Designing a minibinder against CheD

Much of this site on the chemotaxis protein CheD, from Gammaproteobacteria, is made of loops, where nonpolar side chains lie among charges and exposed backbone. A helical binder has to cover the greasy parts while compensating any polar groups it cuts off from water. The structures described here, and the binding verdicts drawn from them, are computed rather than measured.

Target sequence: MTAQQSSFLNLAPGDFVYGIRGKQKYFTVLGSCISLVLWHPASRFYAMCHYINPQTPPGESSCSLVKGRYADQVLPYLEKQVLKHQINPAELELTLCGGASSAAADSLARHYQIARLNIEVAHEFIRKNQWQIKLEDTGGQLARRLRFDSNTGELEVVTVYTRTSSYE

Starting binder, 85 residues: MRRSSRRLREQLEDAFEDLLQRLRGLRDLEEILRTFDRFYRRMAARYRSNSDDLDIVDVFFQEKNAEFFFRYFLERQARRRRRRR

Predicted structure:
């Protein structure tokens, strides 16, 4: 009965949260998916997402389940929340994390493309909004565990998918 | 990959084949997404007592999920291109 039972809530793939002066600590594990965390120290506004794919398939309409899954839906939605709370974008602290390409042979090319596209769409969105990245830990071949305290803005990134022997 | 990790990966592959069978009869995107979400939550709950296992489940799910829906995206894009001619 350790810290895991009382400390952190899993932000699952497709989930997102936002608010002011949060009371929850979150963790998320990131393979090819991306988490963008927004933190505004002065107001203690927070937002955090875990998107899976860069773009909504053609012909699909948005709904709550689709919104968090796709970067082209969740990122504008979180921007809307920043604007609704009248937060100065120059004061936002951003963390961008994830987008690893696994070394699994059968899916490497496909996986690499998805991870790269997920990173690129975030960079374009951030550039378009003239937001500033404070911490970026994206790409490579290793998964990450991101922990975030929505009350304090404290954040930690740890590598969680380590290389095994070359024969396994 | 450790011996226990290899066994877990094999169990996840078997469970994913079951998921694929459930998905065959579904045409509605929202229903497909709910089915994926239920699968993920069940697997995550099953292995939640071991953080290393849960990490493997999360990465596995992300690999399969991203690939499945990227293929879905490509199919919808191809249908759109045919209709625009």

Each variant is made from the working design, the best so far, and compared with it. Replacements always refer to the binder.

Q: What do Q62N+R80K, both in the binder's third helix, do?

A: The variant ranks about the same and is not kept. Binder Q62 hydrogen-bonds to the backbone of target V29, G31 and C33, whereas the shorter asparagine keeps only the bond to V29. Lysine at 80 rests on target P58, as arginine does.

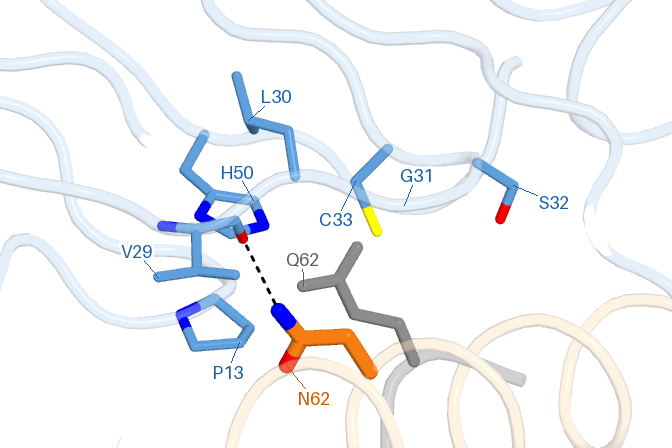
Q62N beside target V29, G31 and C33, with the old side chain gray, the new one orange and target residues blue. The close-ups each come from a single predicted structure, whose polar contacts are dashed; a bond that most other predictions lack is treated as absent in the text.

Q: How does D55L+Y72F fare?

A: It is expected to hurt and is dropped. Leucine at 55 touches target V29 and V160 but gives up the aspartate's salt bridge to target R145. Phenylalanine at 72 loses the tyrosine's contact with target P57. Either loss could be responsible.

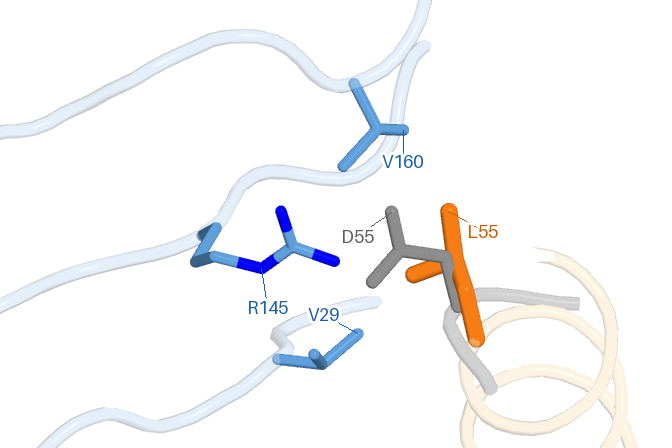
D55L with target V29, R145 and V160.

Q: What comes of adding a hydroxyl with F69Y?

A: Predicted binding is essentially unchanged, so F69 stays. The phenylalanine only grazes the target, while tyrosine lies against target N53, P54 and I114 and hydrogen-bonds to the backbone of target Q55. More contacts need not mean a better design, perhaps because burying a hydroxyl has its own cost.

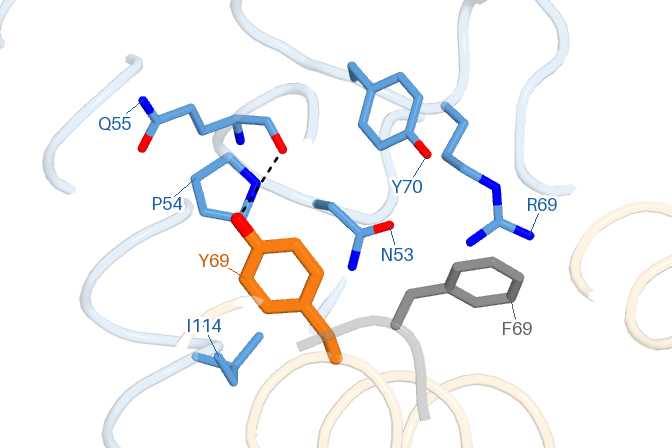
F69Y among target N53, P54, Q55 and I114.

Q: What about D58T+F73H, also in the third helix?

A: The pair is predicted to boost binding and becomes the working design. Threonine at 58 keeps the aspartate's contact with target V29 and adds target P13. An uncharged side chain with a methyl group plausibly suits these nonpolar neighbors better. Histidine at 73 meets target Q55, P57 and P58 just as phenylalanine does. Neither replacement is tested alone, so the credit is shared.

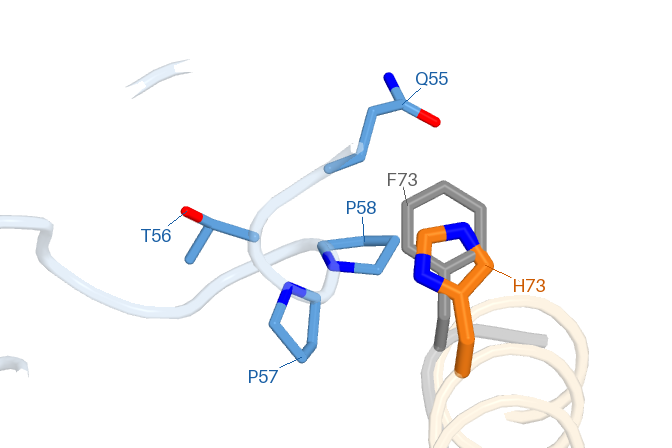
F73H alongside target Q55, P57 and P58.

Q: Does R9F, in the first helix, matter?

A: It is computed to be neutral and is left out. The arginine has no lasting contact here, and phenylalanine merely brushes target T162 and R163, probably burying too little surface to count.

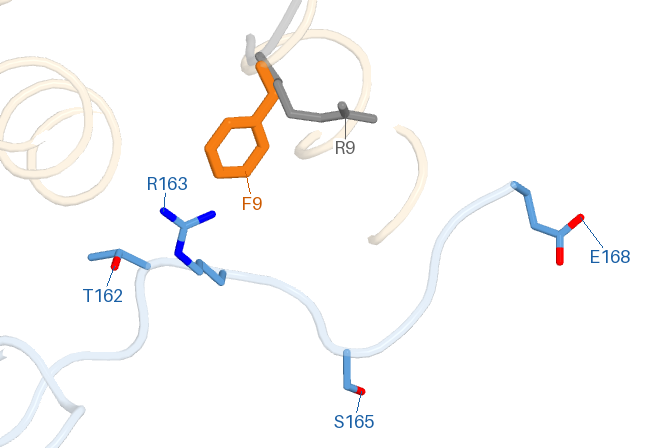
R9F near target T162 and R163.

Q: And F36Y+F69A?

A: The ranking holds level, and the working design stands. Position 36, in the second helix, loses a faint contact with target R69. Alanine at 69, like phenylalanine, only skims the surface around target N53. The ring appears dispensable in this pose.

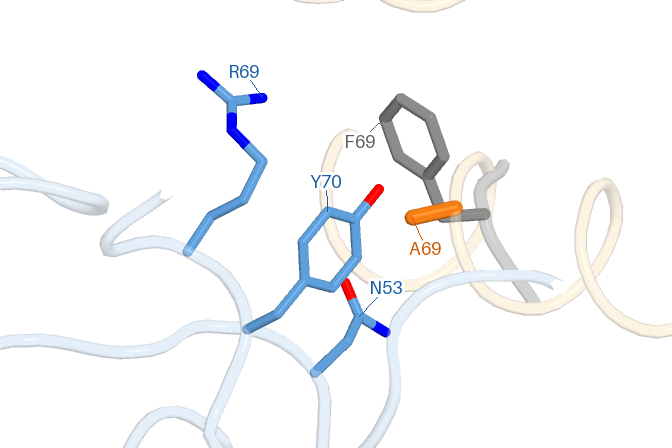
F69A near target N53, R69 and Y70.

Q: What happens with R80F, toward the end of the third helix?

A: No real change in binding is expected, and R80 remains. Phenylalanine keeps the contact with target P58 and adds target G59. With lysine also tolerated earlier, this position seems indifferent to charge.

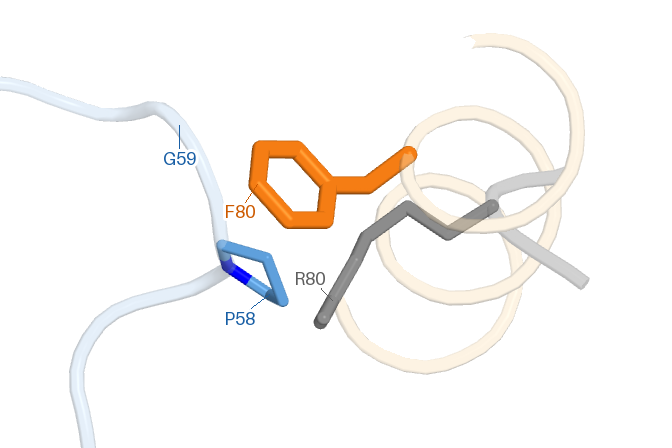
R80F beside target P58 and G59.

Q: How does A44W+Y72R compare?

A: This variant is expected to be a weaker binder and is set aside. Tryptophan at 44 reaches target N10 and F27, which alanine does not. Arginine at 72 trades contact with target P57 for a salt bridge to target E60, and binder T58 loses target P13. An exposed ion pair may be poor payment for lost packing, though the tryptophan could equally be at fault.

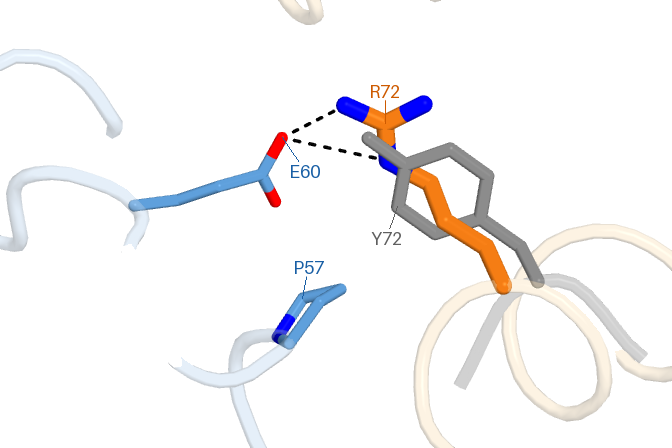
Y72R with target P57 and E60.

Q: What follows from E63S+N65W, midway along the third helix?

A: The pair is computed to be highly unfavorable and is discarded. Binder E63 hydrogen-bonds to target S102 and lies against target H111; serine loses the bond and scarcely reaches the histidine. Tryptophan at 65 keeps target I52 and adds target R69, but other binder residues lose target P13 and T162. The missing bond, the added bulk or both may unsettle the helix.

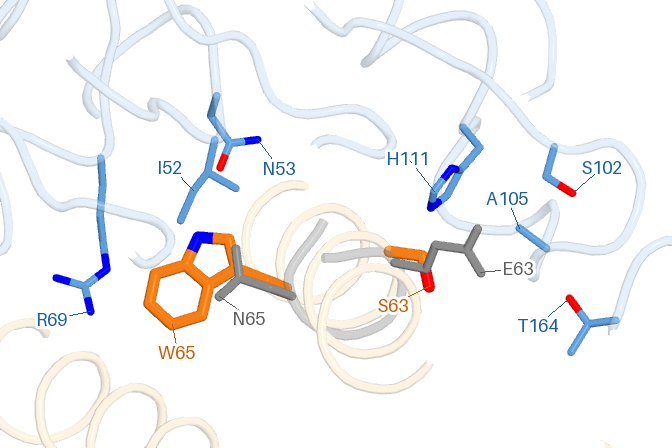
E63S and N65W with target I52, R69, S102 and H111.

Q: What does E63Y do by itself?

A: It ranks far worse and is not kept. The variant cannot be placed on the target with confidence, so its contacts are unknown. Both variants that remove E63 fare badly, suggesting that its length and carboxylate suit the spot by target S102 and H111.

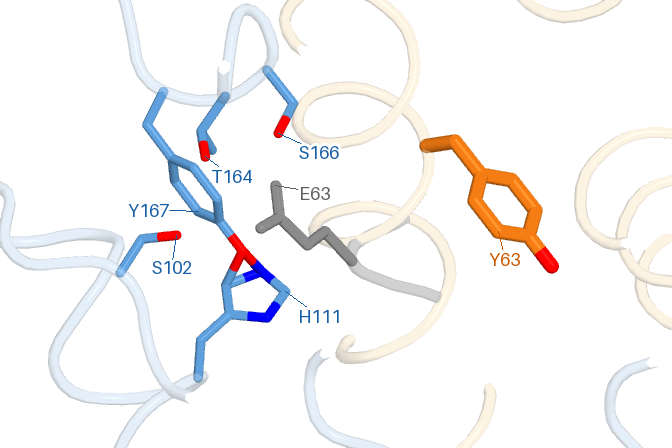
E63Y laid onto the earlier design's pose, near target S102 and H111.

Q: How does Q62N fare without a partner replacement?

A: It is predicted to diminish binding, so Q62 stays. Glutamine here hydrogen-bonds to the backbone of target V29, G31, S32 and C33. Asparagine retains only the V29 bond and adds one to target H50. The longer reach probably fits this loop better, although the earlier neutral result, with R80K and a different background, shows that the cost depends on context.

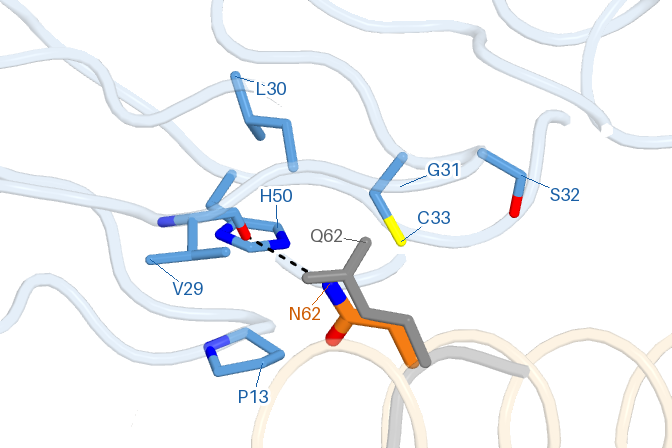
Q62N with the target loop from V29 to C33 and target H50.

Q: What is the effect of F70R?

A: It is expected to help and is carried forward. Phenylalanine touches target R110, Q113 and I114, while arginine keeps only R110, placing like charges close together. These contacts do not explain the gain.

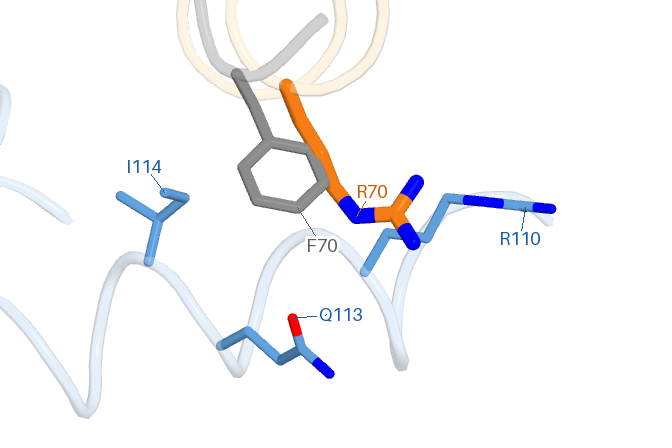
F70R near target R110, Q113 and I114.

Q: Where does I56T+R70Q land?

A: It ranks worse, and the working design is retained. Threonine at 56 largely gives up the isoleucine's contact with target T162. Glutamine at 70 leaves target R110, hydrogen-bonds to the backbone of target H111 and touches target Y112 and I114. The binder also shifts, and its second helix loses contacts, so neither replacement can be singled out.

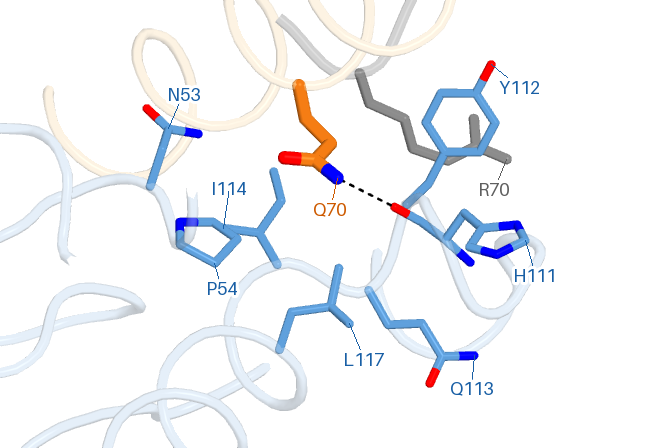
R70Q among target H111, Y112 and I114.

Q: What about L33E+I56F, in the second and third helices?

A: The computed effect is negligible, and neither is adopted. Leucine at 33 lies against target L65, V66 and R69. Glutamate keeps R69, forms a salt bridge to target K67 and hydrogen-bonds to target Y70. Phenylalanine at 56 touches target Y167 instead of T162. Gains and losses may simply cancel.

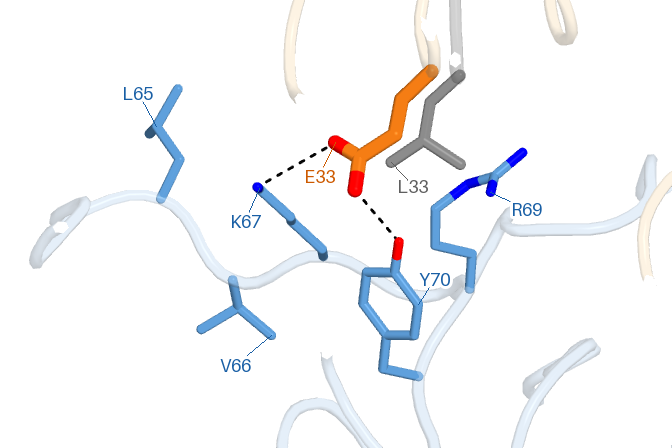
L33E with target L65, V66, K67, R69 and Y70.

Q: What do L29D+V59F bring?

A: They are predicted to diminish binding severely and are dropped. No reliable pose emerges. In the working design, binder L29 touches target P57, E60 and V66, and binder V59 sits against target T162. Aspartate might be repelled by target E60, or phenylalanine might be too large for the valine's space.

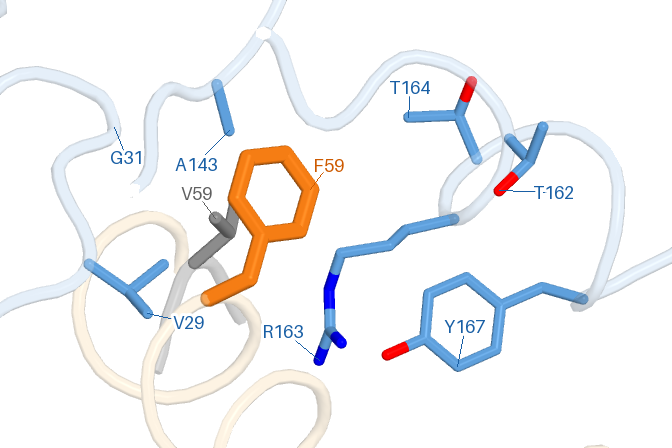
V59F near target A143, T162 and T164.

Q: How do the smaller side chains of L29V+A66G fare?

A: The variant is computed to be favorable and becomes the working design. Valine at 29 keeps only target P57, and glycine at 66 just grazes target I114, which alanine rests on. The binder shifts, bringing its L33 onto target Y70 and its F61 onto target I52. Removing bulk may let the helices settle differently, but the two contributions cannot be separated.

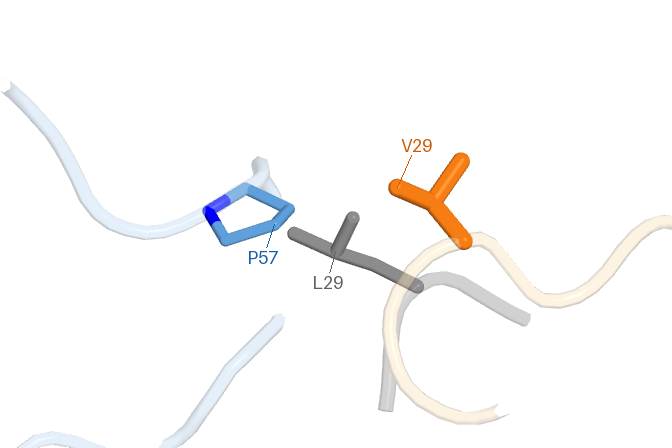
L29V beside target P57, with the old binder laid onto the new pose.

Q: Does the isomeric swap L33I make a difference?

A: It is expected to hurt, so L33 stays. Leucine touches target R69 and Y70, isoleucine only R69. The pose moves, and binder R41 loses its salt bridge to target D15. Branching near the backbone may limit the reach toward target Y70, which both leucine and glutamate can meet.

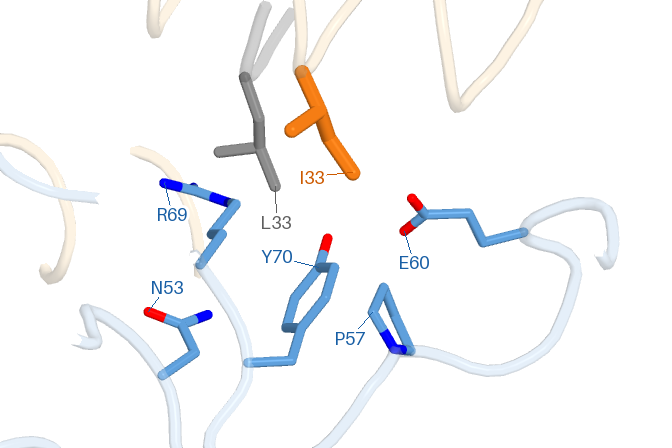
L33I near target R69 and Y70.

Q: What results from S51E+E67G, both in the third helix?

A: It is expected to be a much weaker binder and is not kept. Glutamate at 51 forms salt bridges with target R145 and R147, where serine has no lasting contact. Position 67 makes no steady contact either way. The binder shifts, its T58 leaving target P13 and its F69 leaving target Y112. The new ion pairs may pull it out of place, or a glycine next to binder G66 may loosen the helix.

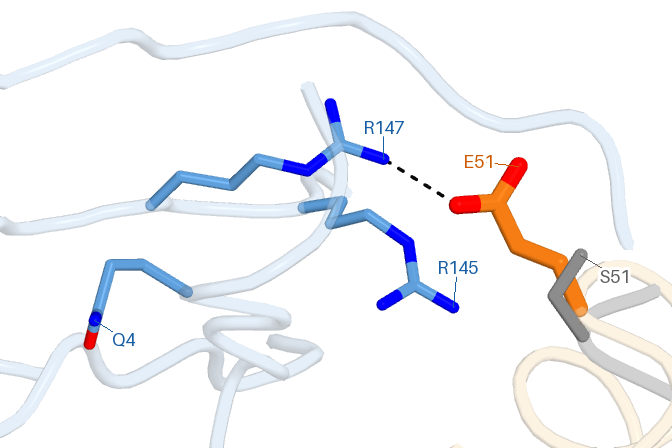
S51E with target R145 and R147.

The best design overall combines D58T+F73H, F70R and L29V+A66G. It ranks far better than the start, and its interface is predicted with confidence.

Final sequence: MRRSSRRLREQLEDAFEDLLQRLRGLRDVEEILRTFDRFYRRMAARYRSNSDDLDIVTVFFQEKNGEFFRRYHLERQARRRRRRR

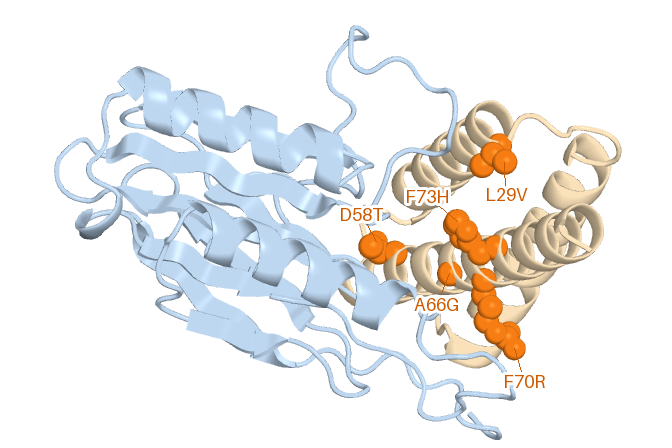
The whole final complex, with the target pale blue, the binder pale orange and side chains that differ from the start as orange spheres.

The predictions favor an interface carried mainly by the binder's third helix. Glutamine at 62 bonds to the target backbone from V29 to C33. Around it, threonine at 58 and phenylalanine at 61 cover target P13, valine at 59 and isoleucine at 56 meet target T162, and aspartate at 55 pairs with target R145. Small residues at 29 and 66 are favored as a pair, as is histidine at 73 alongside threonine at 58. Arginine is preferred to phenylalanine at 70, and in the final pose binder F69, R70, H73, L74 and Q77 gather around target Y112. The second helix contributes leucine at 33 against target R69 and Y70, plus salt bridges to target D15, K67 and R69.

The predictions also favor keeping glutamate at 63, even though it shows no steady contact in the final pose. They argue against shortening binder Q62 or placing isoleucine at 33. Large aromatics at 59 or 65, aspartate at 29, the loss of binder D55 or Y72, and glycine at 67 deserve caution, though each is tested only in a pair. Extra salt bridges and extra contacts are no guarantee of better predicted binding here.